# Substitutions in an antibody Fv against glutaredoxin

The target was a eukaryotic glutaredoxin: MALAKAKEIVASNPIVVFNKSYCPYCVAVKELLRKLGATYKVIELNTESDGSEIQASLKEWTGQHIVPNVFIGGKHIGGCDDN

The starting Fv, numbered sequentially along each chain, was: VH: EVKLVESGGGLVKLGGSLKLSCAASGFTFDNYVMSWVRQTPEKRLELVAAISLDGSFTYYPDTVKGLFTISRDNAKNTLYLQMSRLKSEDTALYYCTRDKFALFPLGIFAYWGQGTSVTVSS VL: DIVLTQSTSSLSASLGDRVTITCRASQDEPGDLSWYQQRPDGTVKLLIYYDSTLASGVPSRFSGSGSGTDYSLTITNLEQEDIATYFCQQYSDYGPLTFGGGTKLEIK

The predicted pose of the binder on its target:
């Protein structure tokens, strides 16, 4: 259920950021996305009722548990050393 | 090849100030979050500062907040750490580090310099 | 804050041995775990990230495992160049990134 929900969100939006409101590095990601002017969807895991289950599903799916967890064009961004 | 070369360490008196530099090469400097990690004489590692791509966001643990200032000059590919009101607890080997991933940092320190030593004496 | 405890501060082994270095997190929700090698000359190298993913250029005789609070680094077929101190490191979503106290590996 949580994995299918995460995959649907990623498939439906050009850029998706799975986030927590008070995450220190999430401010840096918001700044970058603002500078890019891109349309993006933010999922605030700390305010979602199933946020912990979604985060666990992202670890299983992508290998990355920690936030910010970013998808661009349906592709997980967290294994790239360049842009 | 990625290279990080720290400088500016030395012997400094209690309450003094010191500015560390890290010269970076072999990568697009302004695409990466940069950090300073120190190793105490007890061999413990601590993150002491991190800075976003353009310098607009900085992070410090409470132990150095208000005392250390991280900055970067992207035109010169150089990272800095300004240290003030130095205490004996600040004696350490200071490493410049780069995060593994461009743009979206995860606190994974893929590249480290050789370190620059800071000794705070009474 | 998450405290990482490496219960063994020093470890002696023979060339060719299999060694396991442990790291225990103080809470069940650490971030992803990384392992670093610090050589005697002070140079530091990333070995493992995302708990078990081998960093580029690291020999396959290194491996990481674990989940929850209990993690380990395993080195097989121990070589002279593996003399080093090994640190675990975690990143939590909320803040302080922390390191374990280190485990010094010596060859007998």
């Amino acid at each position: 259920m949580a994995l299918a929900k995460a995959k649907e969100i990623v498939a439906s939006n050009p850029i998706v950021v799975f986030n927590k409101s008070y995450c220190p590095y999430c401010v840096a990601v918001k700044e970058l996305l603002r500078k890019l002017g891109a349309t993006y969807k933010v999922i605030e895991l700390n305010t979602e009722s199933d946020g912990s289950e979604i985060q666990a599903s992202l670890k299983e799916w992508t290998g990355q548990h920690i936030v910010p967890n970013v998808f661009i064009g349906g592709k997980h961004i967290g294994g790239c050393d360049d842009n | 090849e990625v290279k990080l070369v720290e400088s500016g360490g030395g012997l400094v008196k209690l309450g003094g100030s010191l500015k560390l530099s890290c010269a970076a090469s072999g990568f697009t400097f302004d695409n990466y979050v940069m950090s300073w990690v120190r190793q105490t004489p007890e061999k413990r590692l601590e993150l002491v500062a991190a800075i976003s791509l353009d310098g607009s966001f900085t992070y410090y643990p409470d132990t150095v907040k208000g005392l250390f200032t991280i900055s970067r000059d992207n035109a010169k590919n150089t990272l800095y750490l300004q240290m003030s009101r130095l205490k004996s607890e600040d004696t350490a080997l200071y490493y410049c580090t780069r995060d593994k991933f461009a743009l979206f940092p995860l606190g994974i320190f893929a590249y480290w310099g050789q370190g620059t030593s800071v000794t705070v004496s009474s | 804050d998450i405290v990482l405890t490496q219960s063994t501060s020093s470890l002696s082994a023979s060339l060719g041995d299999r060694v396991t270095i442990t790291c225990r997190a103080s809470q069940d929700e650490p971030g992803d775990l990384s392992w670093y090698q610090q050589r005697p000359d002070g140079t530091v190298k990333l070995l493992i990230y995302y708990d078990s993913t081998l960093a580029s250029g690291v020999p396959s005789r290194f491996s990481g495992s674990g989940s929850g609070t209990d993690y380990s680094l395993t080195i097989t077929n121990l070589e002279q160049e593996d003399i080093a101190t090994y640190f675990c490191q975690q990143y939590s979503d909320y803040g302080p990134l922390t390191f374990g106290g280190g485990t010094k590996l010596e060859i007998k």

Every structure and every verdict on binding here came from computation rather than experiment.

## Light tyrosine 50 to proline and light glycine 95 to tyrosine

The first mutant, altered in CDR-L2 and CDR-L3, was predicted to impair binding. Neither it nor the starting design could be placed reliably on the target, so contacts offered no explanation. The starting design remained the reference, the best design so far.

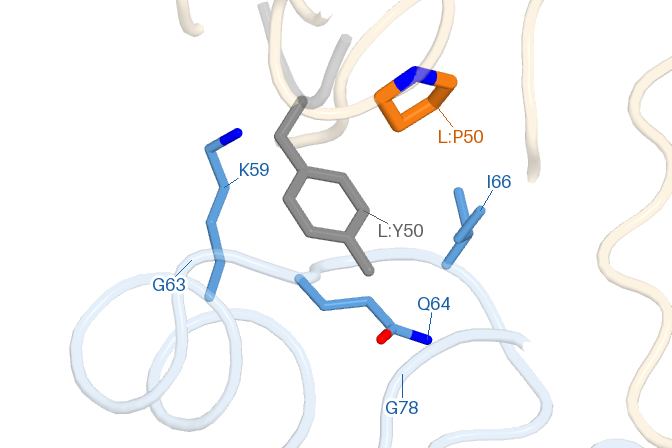
Light tyrosine 50 to proline near target Lys59, Gln64 and Gly78, with the old side chain gray, the new one orange and target residues blue. Dashes in these pictures mark polar contacts in a single prediction; the discussion ignores those that don't recur across predictions.

## Light proline 30 to leucine

This CDR-L1 substitution left predicted binding essentially unchanged. The Fv's placement stayed uncertain, and the leucine was not kept.

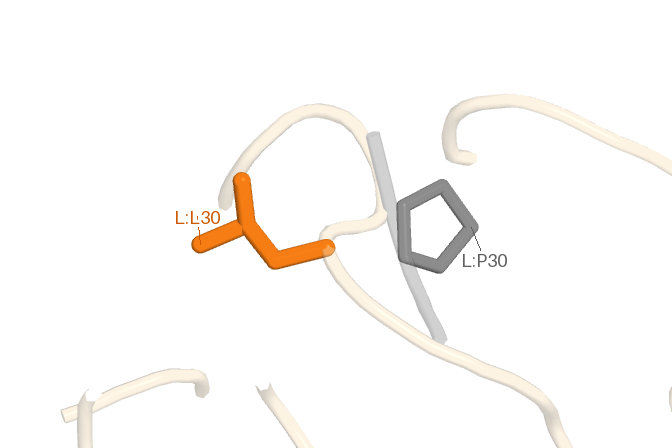
Light proline 30 to leucine, with no target residue near enough to draw.

## Light tyrosine 91 to arginine

Arginine at this CDR-L3 position was predicted to improve binding, and the mutant became the reference. The Fv now had a credible pose. Light Arg91 lay against target Tyr25, in a helix, and Ile66, in a loop, and hydrogen-bonded to the target's Val67 backbone. Arginine probably suited the spot because its long stem can cover hydrophobic groups while its tip donates hydrogen bonds.

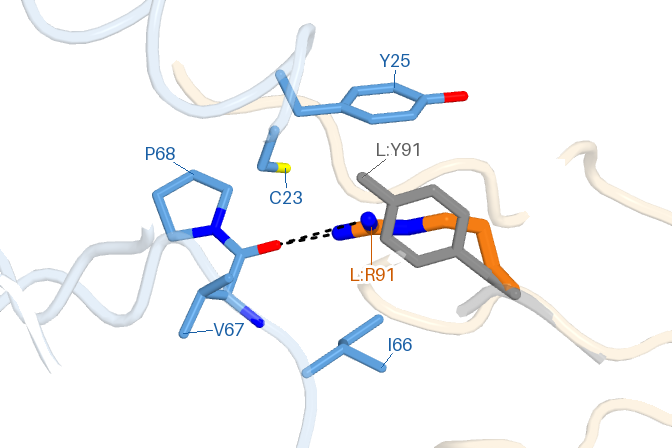
Light tyrosine 91 to arginine beside target Tyr25, Ile66 and Val67.

## Heavy phenylalanine 57 to tyrosine

Adding a hydroxyl to this CDR-H2 ring made no real difference to predicted binding. Phenylalanine had rested on target Val27 and Glu31, whereas tyrosine kept only Glu31. Light Tyr50 gained packing on target Gly78, but heavy Lys100 lost its salt bridge to target Asp81. These shifts may have cancelled out, and phenylalanine stayed.

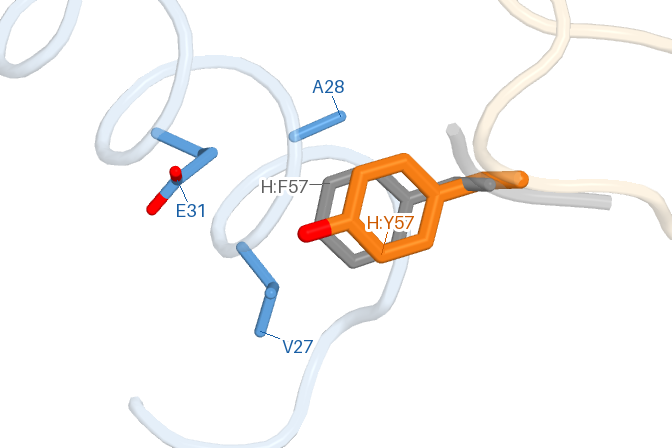
Heavy phenylalanine 57 to tyrosine near target Val27, Ala28 and Glu31.

## Heavy phenylalanine 101 to glutamine and heavy leucine 106 to valine

Predicted binding held level with this CDR-H3 pair, which was set aside. Like phenylalanine, heavy Gln101 packed against target Gly78, and it added contact with Ile77 and a hydrogen bond to the Gly78 backbone. The shorter heavy Val106, however, only grazed target Gln64 and Ile66, where leucine had packed, and heavy Leu103 left target Leu32. Polar gains may have offset lost packing.

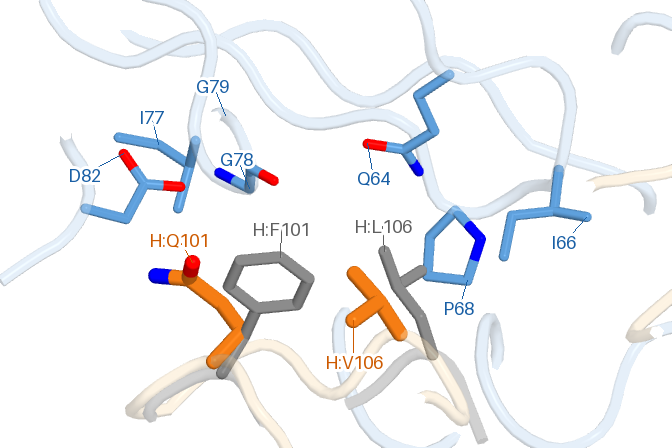
Heavy phenylalanine 101 to glutamine and leucine 106 to valine near target Gln64, Ile66, Ile77 and Gly78.

## Light glycine 31 to phenylalanine and light tyrosine 94 to glycine

Together these substitutions were predicted to improve binding, and both entered the reference. In CDR-L1, glycine had only brushed target Ile66, while light Phe31 hydrogen-bonded through its backbone to target His65. Neighboring light Pro30 settled against target Gln55 and His65. In CDR-L3, removing the tyrosine ring gave up most contact with target Tyr22, and light Tyr50 also lost a backbone hydrogen bond to target Lys59. A better-seated CDR-L1 was a plausible explanation, though neither substitution was tested alone.

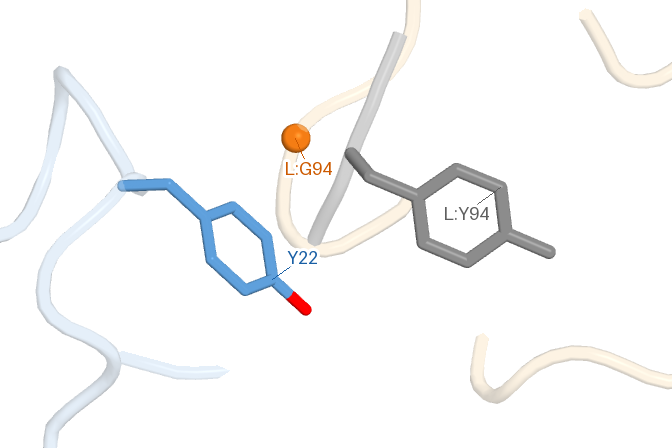
Light tyrosine 94 to glycine beside target Tyr22.

## Heavy tyrosine 111 to aspartate and light aspartate 93 to leucine

This mutant was predicted to impair binding severely, had no reliable pose and was discarded. Heavy Tyr111, in CDR-H3, had made no lasting target contact. Light Asp93, in CDR-L3, had formed a salt bridge with target Lys20 and hydrogen bonds to target Gln55 and the Val67 backbone. Leucine's side chain can do none of that, making it the likelier cause, although the new heavy-chain charge could have contributed.

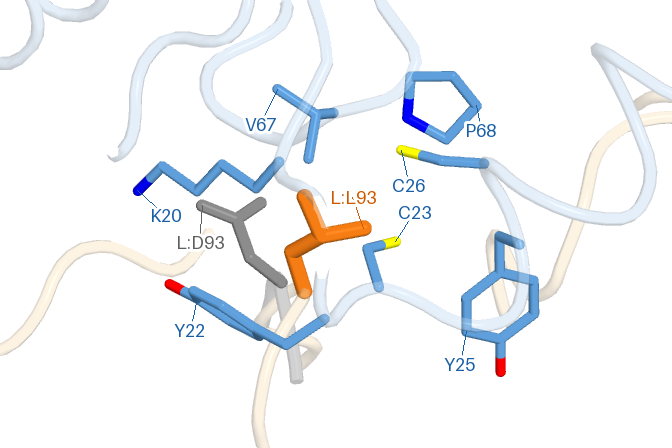
Light aspartate 93 to leucine, laid onto the reference pose, near target Lys20, Cys23 and Val67.

## Heavy leucine 106 to methionine and heavy tyrosine 111 to threonine

These CDR-H3 substitutions had little net effect on predicted binding and were not adopted. Heavy Met106 retained leucine's contact with target Gln64 but not Ile66, and light Phe31 lost its hydrogen bond to target His65. Heavy Thr111, like tyrosine, made no persistent contact, suggesting that the ring there was dispensable.

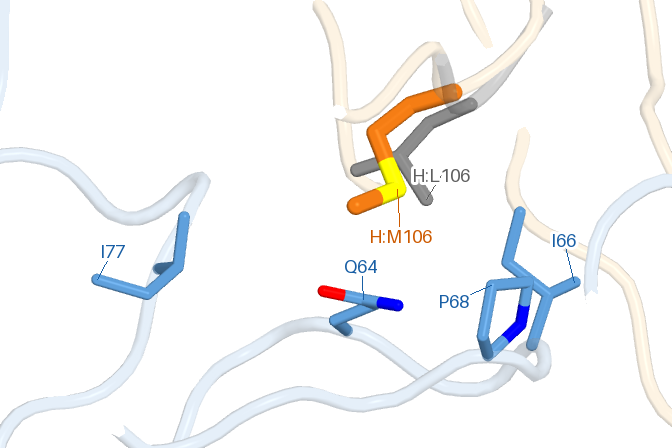
Heavy leucine 106 to methionine near target Gln64, Ile66 and Ile77.

## Heavy valine 33 to alanine and heavy leucine 106 to isoleucine

An improvement in binding was predicted for this pair, which became the reference. The contacts explained little. Heavy position 33, in CDR-H1, had no stable target contact with either side chain, and heavy Ile106 merely skimmed target Gln64 and Ile66, where leucine had packed. Heavy Pro105 did gain contact with target Ala28, so CDR-H3 may have shifted toward that helix.

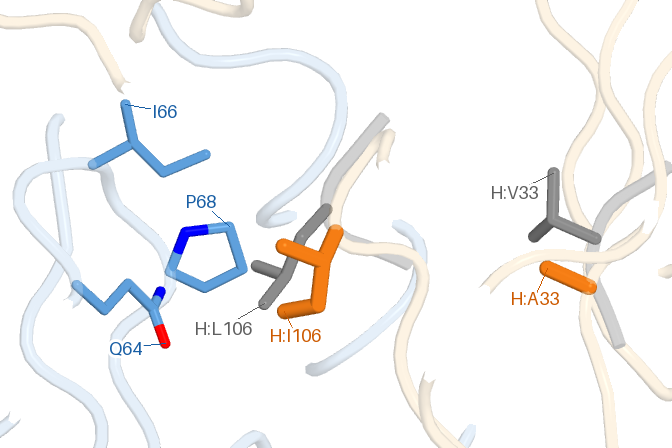
Heavy leucine 106 to isoleucine and valine 33 to alanine, with target Gln64, Ile66 and Pro68.

## Light arginine 91 to serine and light aspartate 93 to glycine

Shortening both CDR-L3 side chains was predicted to impair binding sharply, so the reference stood. Light Ser91 hardly reached target Ile66 and lost arginine's packing on Tyr25 and its bond to Val67. Light Gly93 gave up the salt bridge to target Lys20 and the hydrogen bonds to Gln55 and Val67. Heavy Phe57 and Pro105 also lost helix contacts. The loop seemed to have lost its anchors, though the two effects could not be separated.

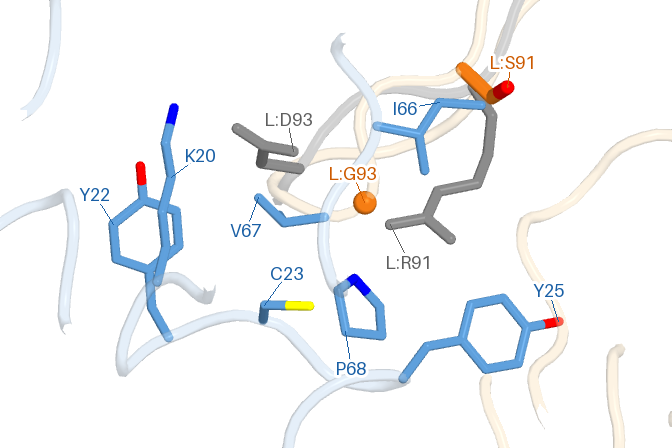
Light aspartate 93 to glycine and arginine 91 to serine near target Lys20, Tyr25, Ile66 and Val67.

## Heavy aspartate 54 to leucine and light tyrosine 50 to serine

Here too, binding was predicted to be greatly impaired, and the mutant was dropped. In CDR-H2, heavy Leu54 replaced a salt bridge to target Lys35 with simple packing. In CDR-L2, light Tyr50 had covered target Gly63 and Gln64 and hydrogen-bonded to Gln64 and the Gly78 backbone. Serine, presumably too short to span those loops, made only glancing contacts. Light Asp32 also lost its hydrogen bond to target Ile66, and new contacts with target Glu31 and Asp81 did not compensate.

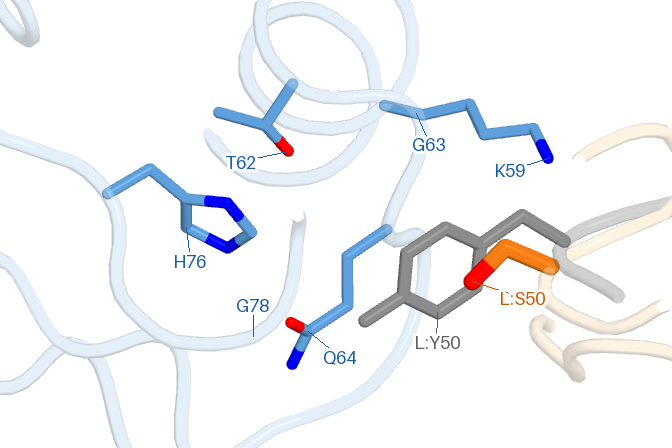
Light tyrosine 50 to serine near target Lys59, Gly63, Gln64 and Gly78.

## Light phenylalanine 31 to asparagine

With asparagine in CDR-L1, predicted binding stayed about the same. The backbone hydrogen bond to target His65 gave way to faint contacts with Lys59, His65 and Ile66, while heavy Tyr59 gained packing on target Tyr25. Phenylalanine was retained, but its ring appeared inessential.

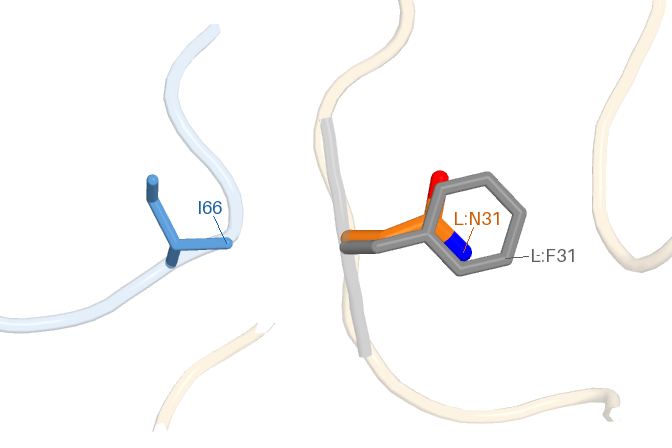
Light phenylalanine 31 to asparagine beside target Ile66.

## Light phenylalanine 31 to leucine and light serine 56 to threonine

This mutant was predicted neither to improve nor to impair binding, and was passed over. Light Leu31 also lacked the bond to target His65, only brushing it and Ile66. In CDR-L2, neither serine nor threonine at light position 56 engaged the target consistently. Light position 31 thus seemed to accept aromatic, polar and aliphatic side chains.

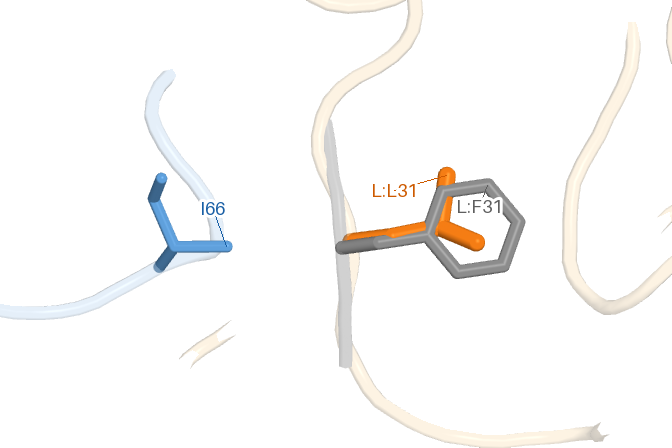
Light phenylalanine 31 to leucine beside target Ile66.

## Light arginine 91 to isoleucine

On its own, this substitution was predicted to impair binding, and arginine stayed. Light Ile91 still packed on target Ile66, but lost the contact with Tyr25 and the hydrogen bond to the Val67 backbone. Its shorter, nonpolar side chain probably did only part of arginine's job in this setting, even though heavy Tyr59 picked up target Tyr25.

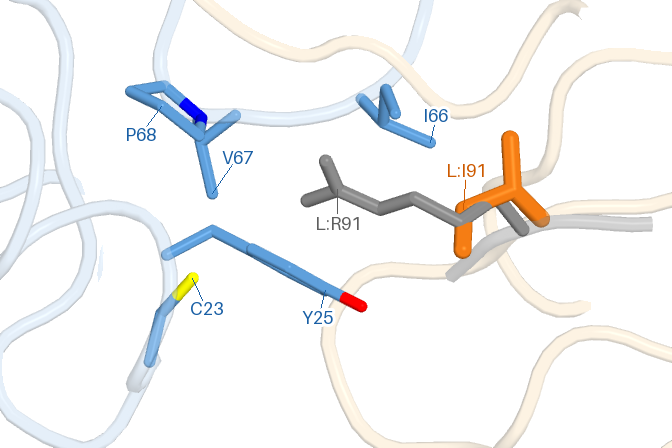
Light arginine 91 to isoleucine near target Tyr25, Ile66 and Val67.

## Light proline 30 to isoleucine and light glycine 94 to tyrosine

The pair was predicted to impair binding heavily and was rejected, with no dependable pose remaining. Light Pro30 had packed on target Gln55 and His65, while light Gly94 had just touched target Tyr22 and Pro24. Losing proline's rigidity may have unsettled CDR-L1, or the restored ring may have crowded CDR-L3, although an earlier reference had accommodated that tyrosine.

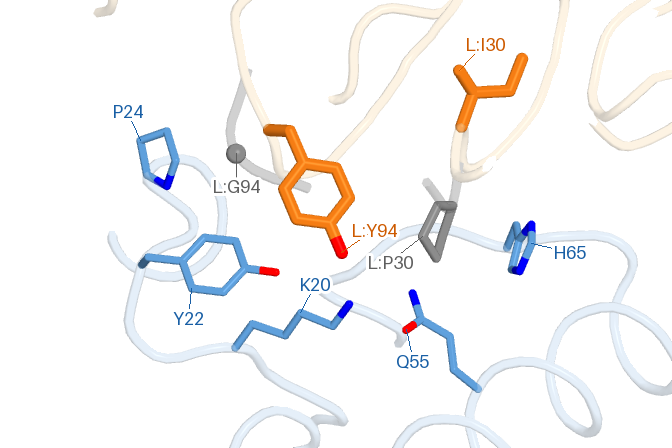
Light proline 30 to isoleucine and glycine 94 to tyrosine, laid onto the reference pose, near target Tyr22, Pro24, Gln55 and His65.

## Heavy phenylalanine 101 to tyrosine and light aspartate 32 to tyrosine

Introducing these tyrosines was predicted to impair binding drastically, and neither was kept. Light Asp32, in CDR-L1, had formed a salt bridge with target Lys59 and hydrogen bonds to the His65 and Ile66 backbones. Tyrosine retained only packing on Ile66, probably because a bulky neutral ring cannot stand in for a compact carboxylate. Heavy Tyr101 also sat loosely over target Gly78 and Gly79, where phenylalanine had packed, so either substitution could have contributed.

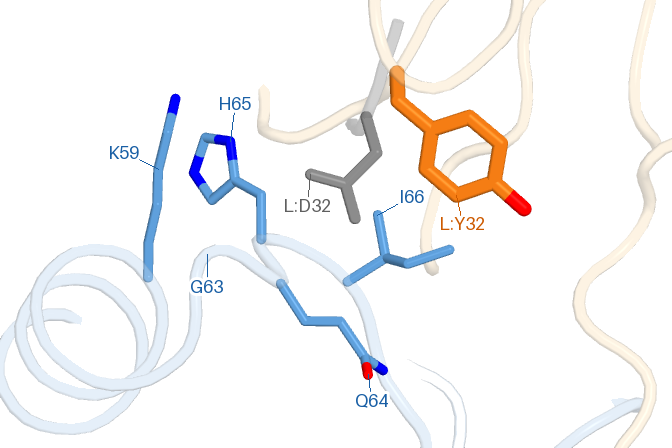
Light aspartate 32 to tyrosine near target Lys59, His65 and Ile66.

## Heavy proline 105 to glutamine and light arginine 91 to isoleucine

This combination was predicted to improve binding and became the reference. Light Ile91 again kept only target Ile66, and heavy Gln105 scarcely touched target Tyr25, whereas proline had packed on Tyr25 and Ala28. The gains lay elsewhere in CDR-H3: heavy Phe101 reached target Cys80, heavy Leu103 met target Ile77, and heavy Phe104 formed a backbone hydrogen bond to target Tyr25. Heavy Asp54 lost its salt bridge to target Lys35, and heavy Phe57 left target Val27.

Because isoleucine alone had fared worse against the same reference, glutamine made the difference, perhaps by freeing the loop from proline's constraint. Whether glutamine would have helped with arginine still present was not tested.

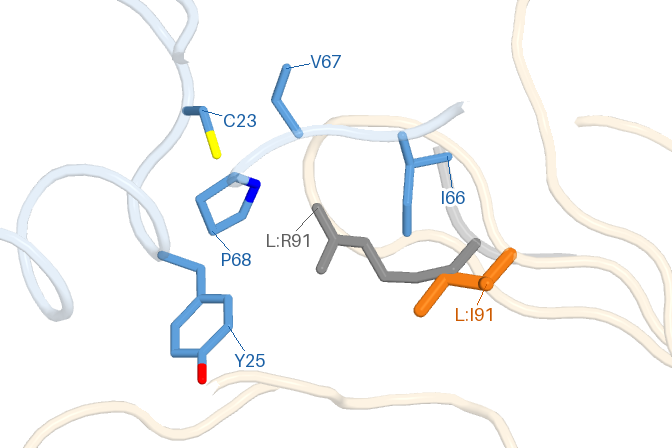
Light arginine 91 to isoleucine, in the double mutant, near target Tyr25, Ile66 and Val67.

## What the predictions favored against glutaredoxin

That last mutant was the best overall, with a confident interface and far better predicted binding than the start. It carried heavy Ala33, Gln105 and Ile106, and light Phe31, Ile91 and Gly94.

Its sequence was: VH: EVKLVESGGGLVKLGGSLKLSCAASGFTFDNYAMSWVRQTPEKRLELVAAISLDGSFTYYPDTVKGLFTISRDNAKNTLYLQMSRLKSEDTALYYCTRDKFALFQIGIFAYWGQGTSVTVSS VL: DIVLTQSTSSLSASLGDRVTITCRASQDEPFDLSWYQQRPDGTVKLLIYYDSTLASGVPSRFSGSGSGTDYSLTITNLEQEDIATYFCQQISDGGPLTFGGGTKLEIK

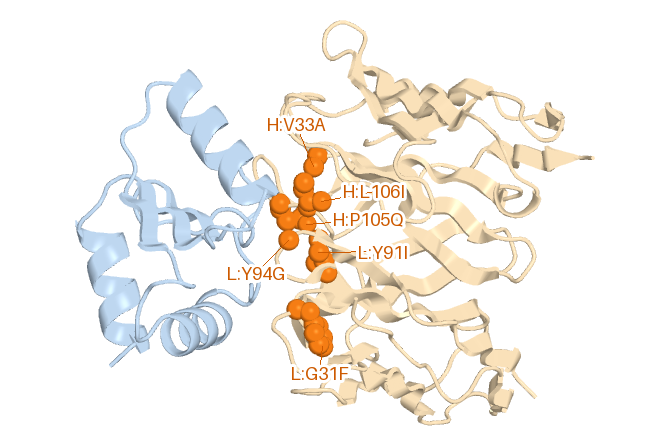
The final complex, with the target pale blue, the binder pale orange and side chains that differ from the start as orange spheres.

On the light chain, the predictions favored small acidic side chains that paired with target lysines and also hydrogen-bonded to the loop from His65 to Val67. Light Asp93 faced target Lys20, while light Asp32 faced target Lys59, as did the unvaried light Asp51. Light Tyr50 supplied a long polar ring across target Gly63, Gln64 and Gly78, and light Pro30 fitted against target Gln55 and His65. Light position 91 needed to pack on target Ile66, using arginine or, alongside heavy Gln105, isoleucine.

The heavy chain's modelled contribution was mostly hydrophobic. Heavy Phe104, never varied, nestled among target Val29, Leu32, Leu33, Val70 and Ile77. Heavy Phe101 covered target Gly78 to Cys80, heavy Leu103 lay on target Ile77, and heavy Leu53, Phe57 and Ile106 lined the target helix bearing Tyr25.

The predictions disfavored mutants that removed light Asp32, Asp93 or Tyr50, or that replaced light Pro30 once the pose had settled, although each of those results involved a second substitution. Light position 31 and heavy position 57 left more room for variation.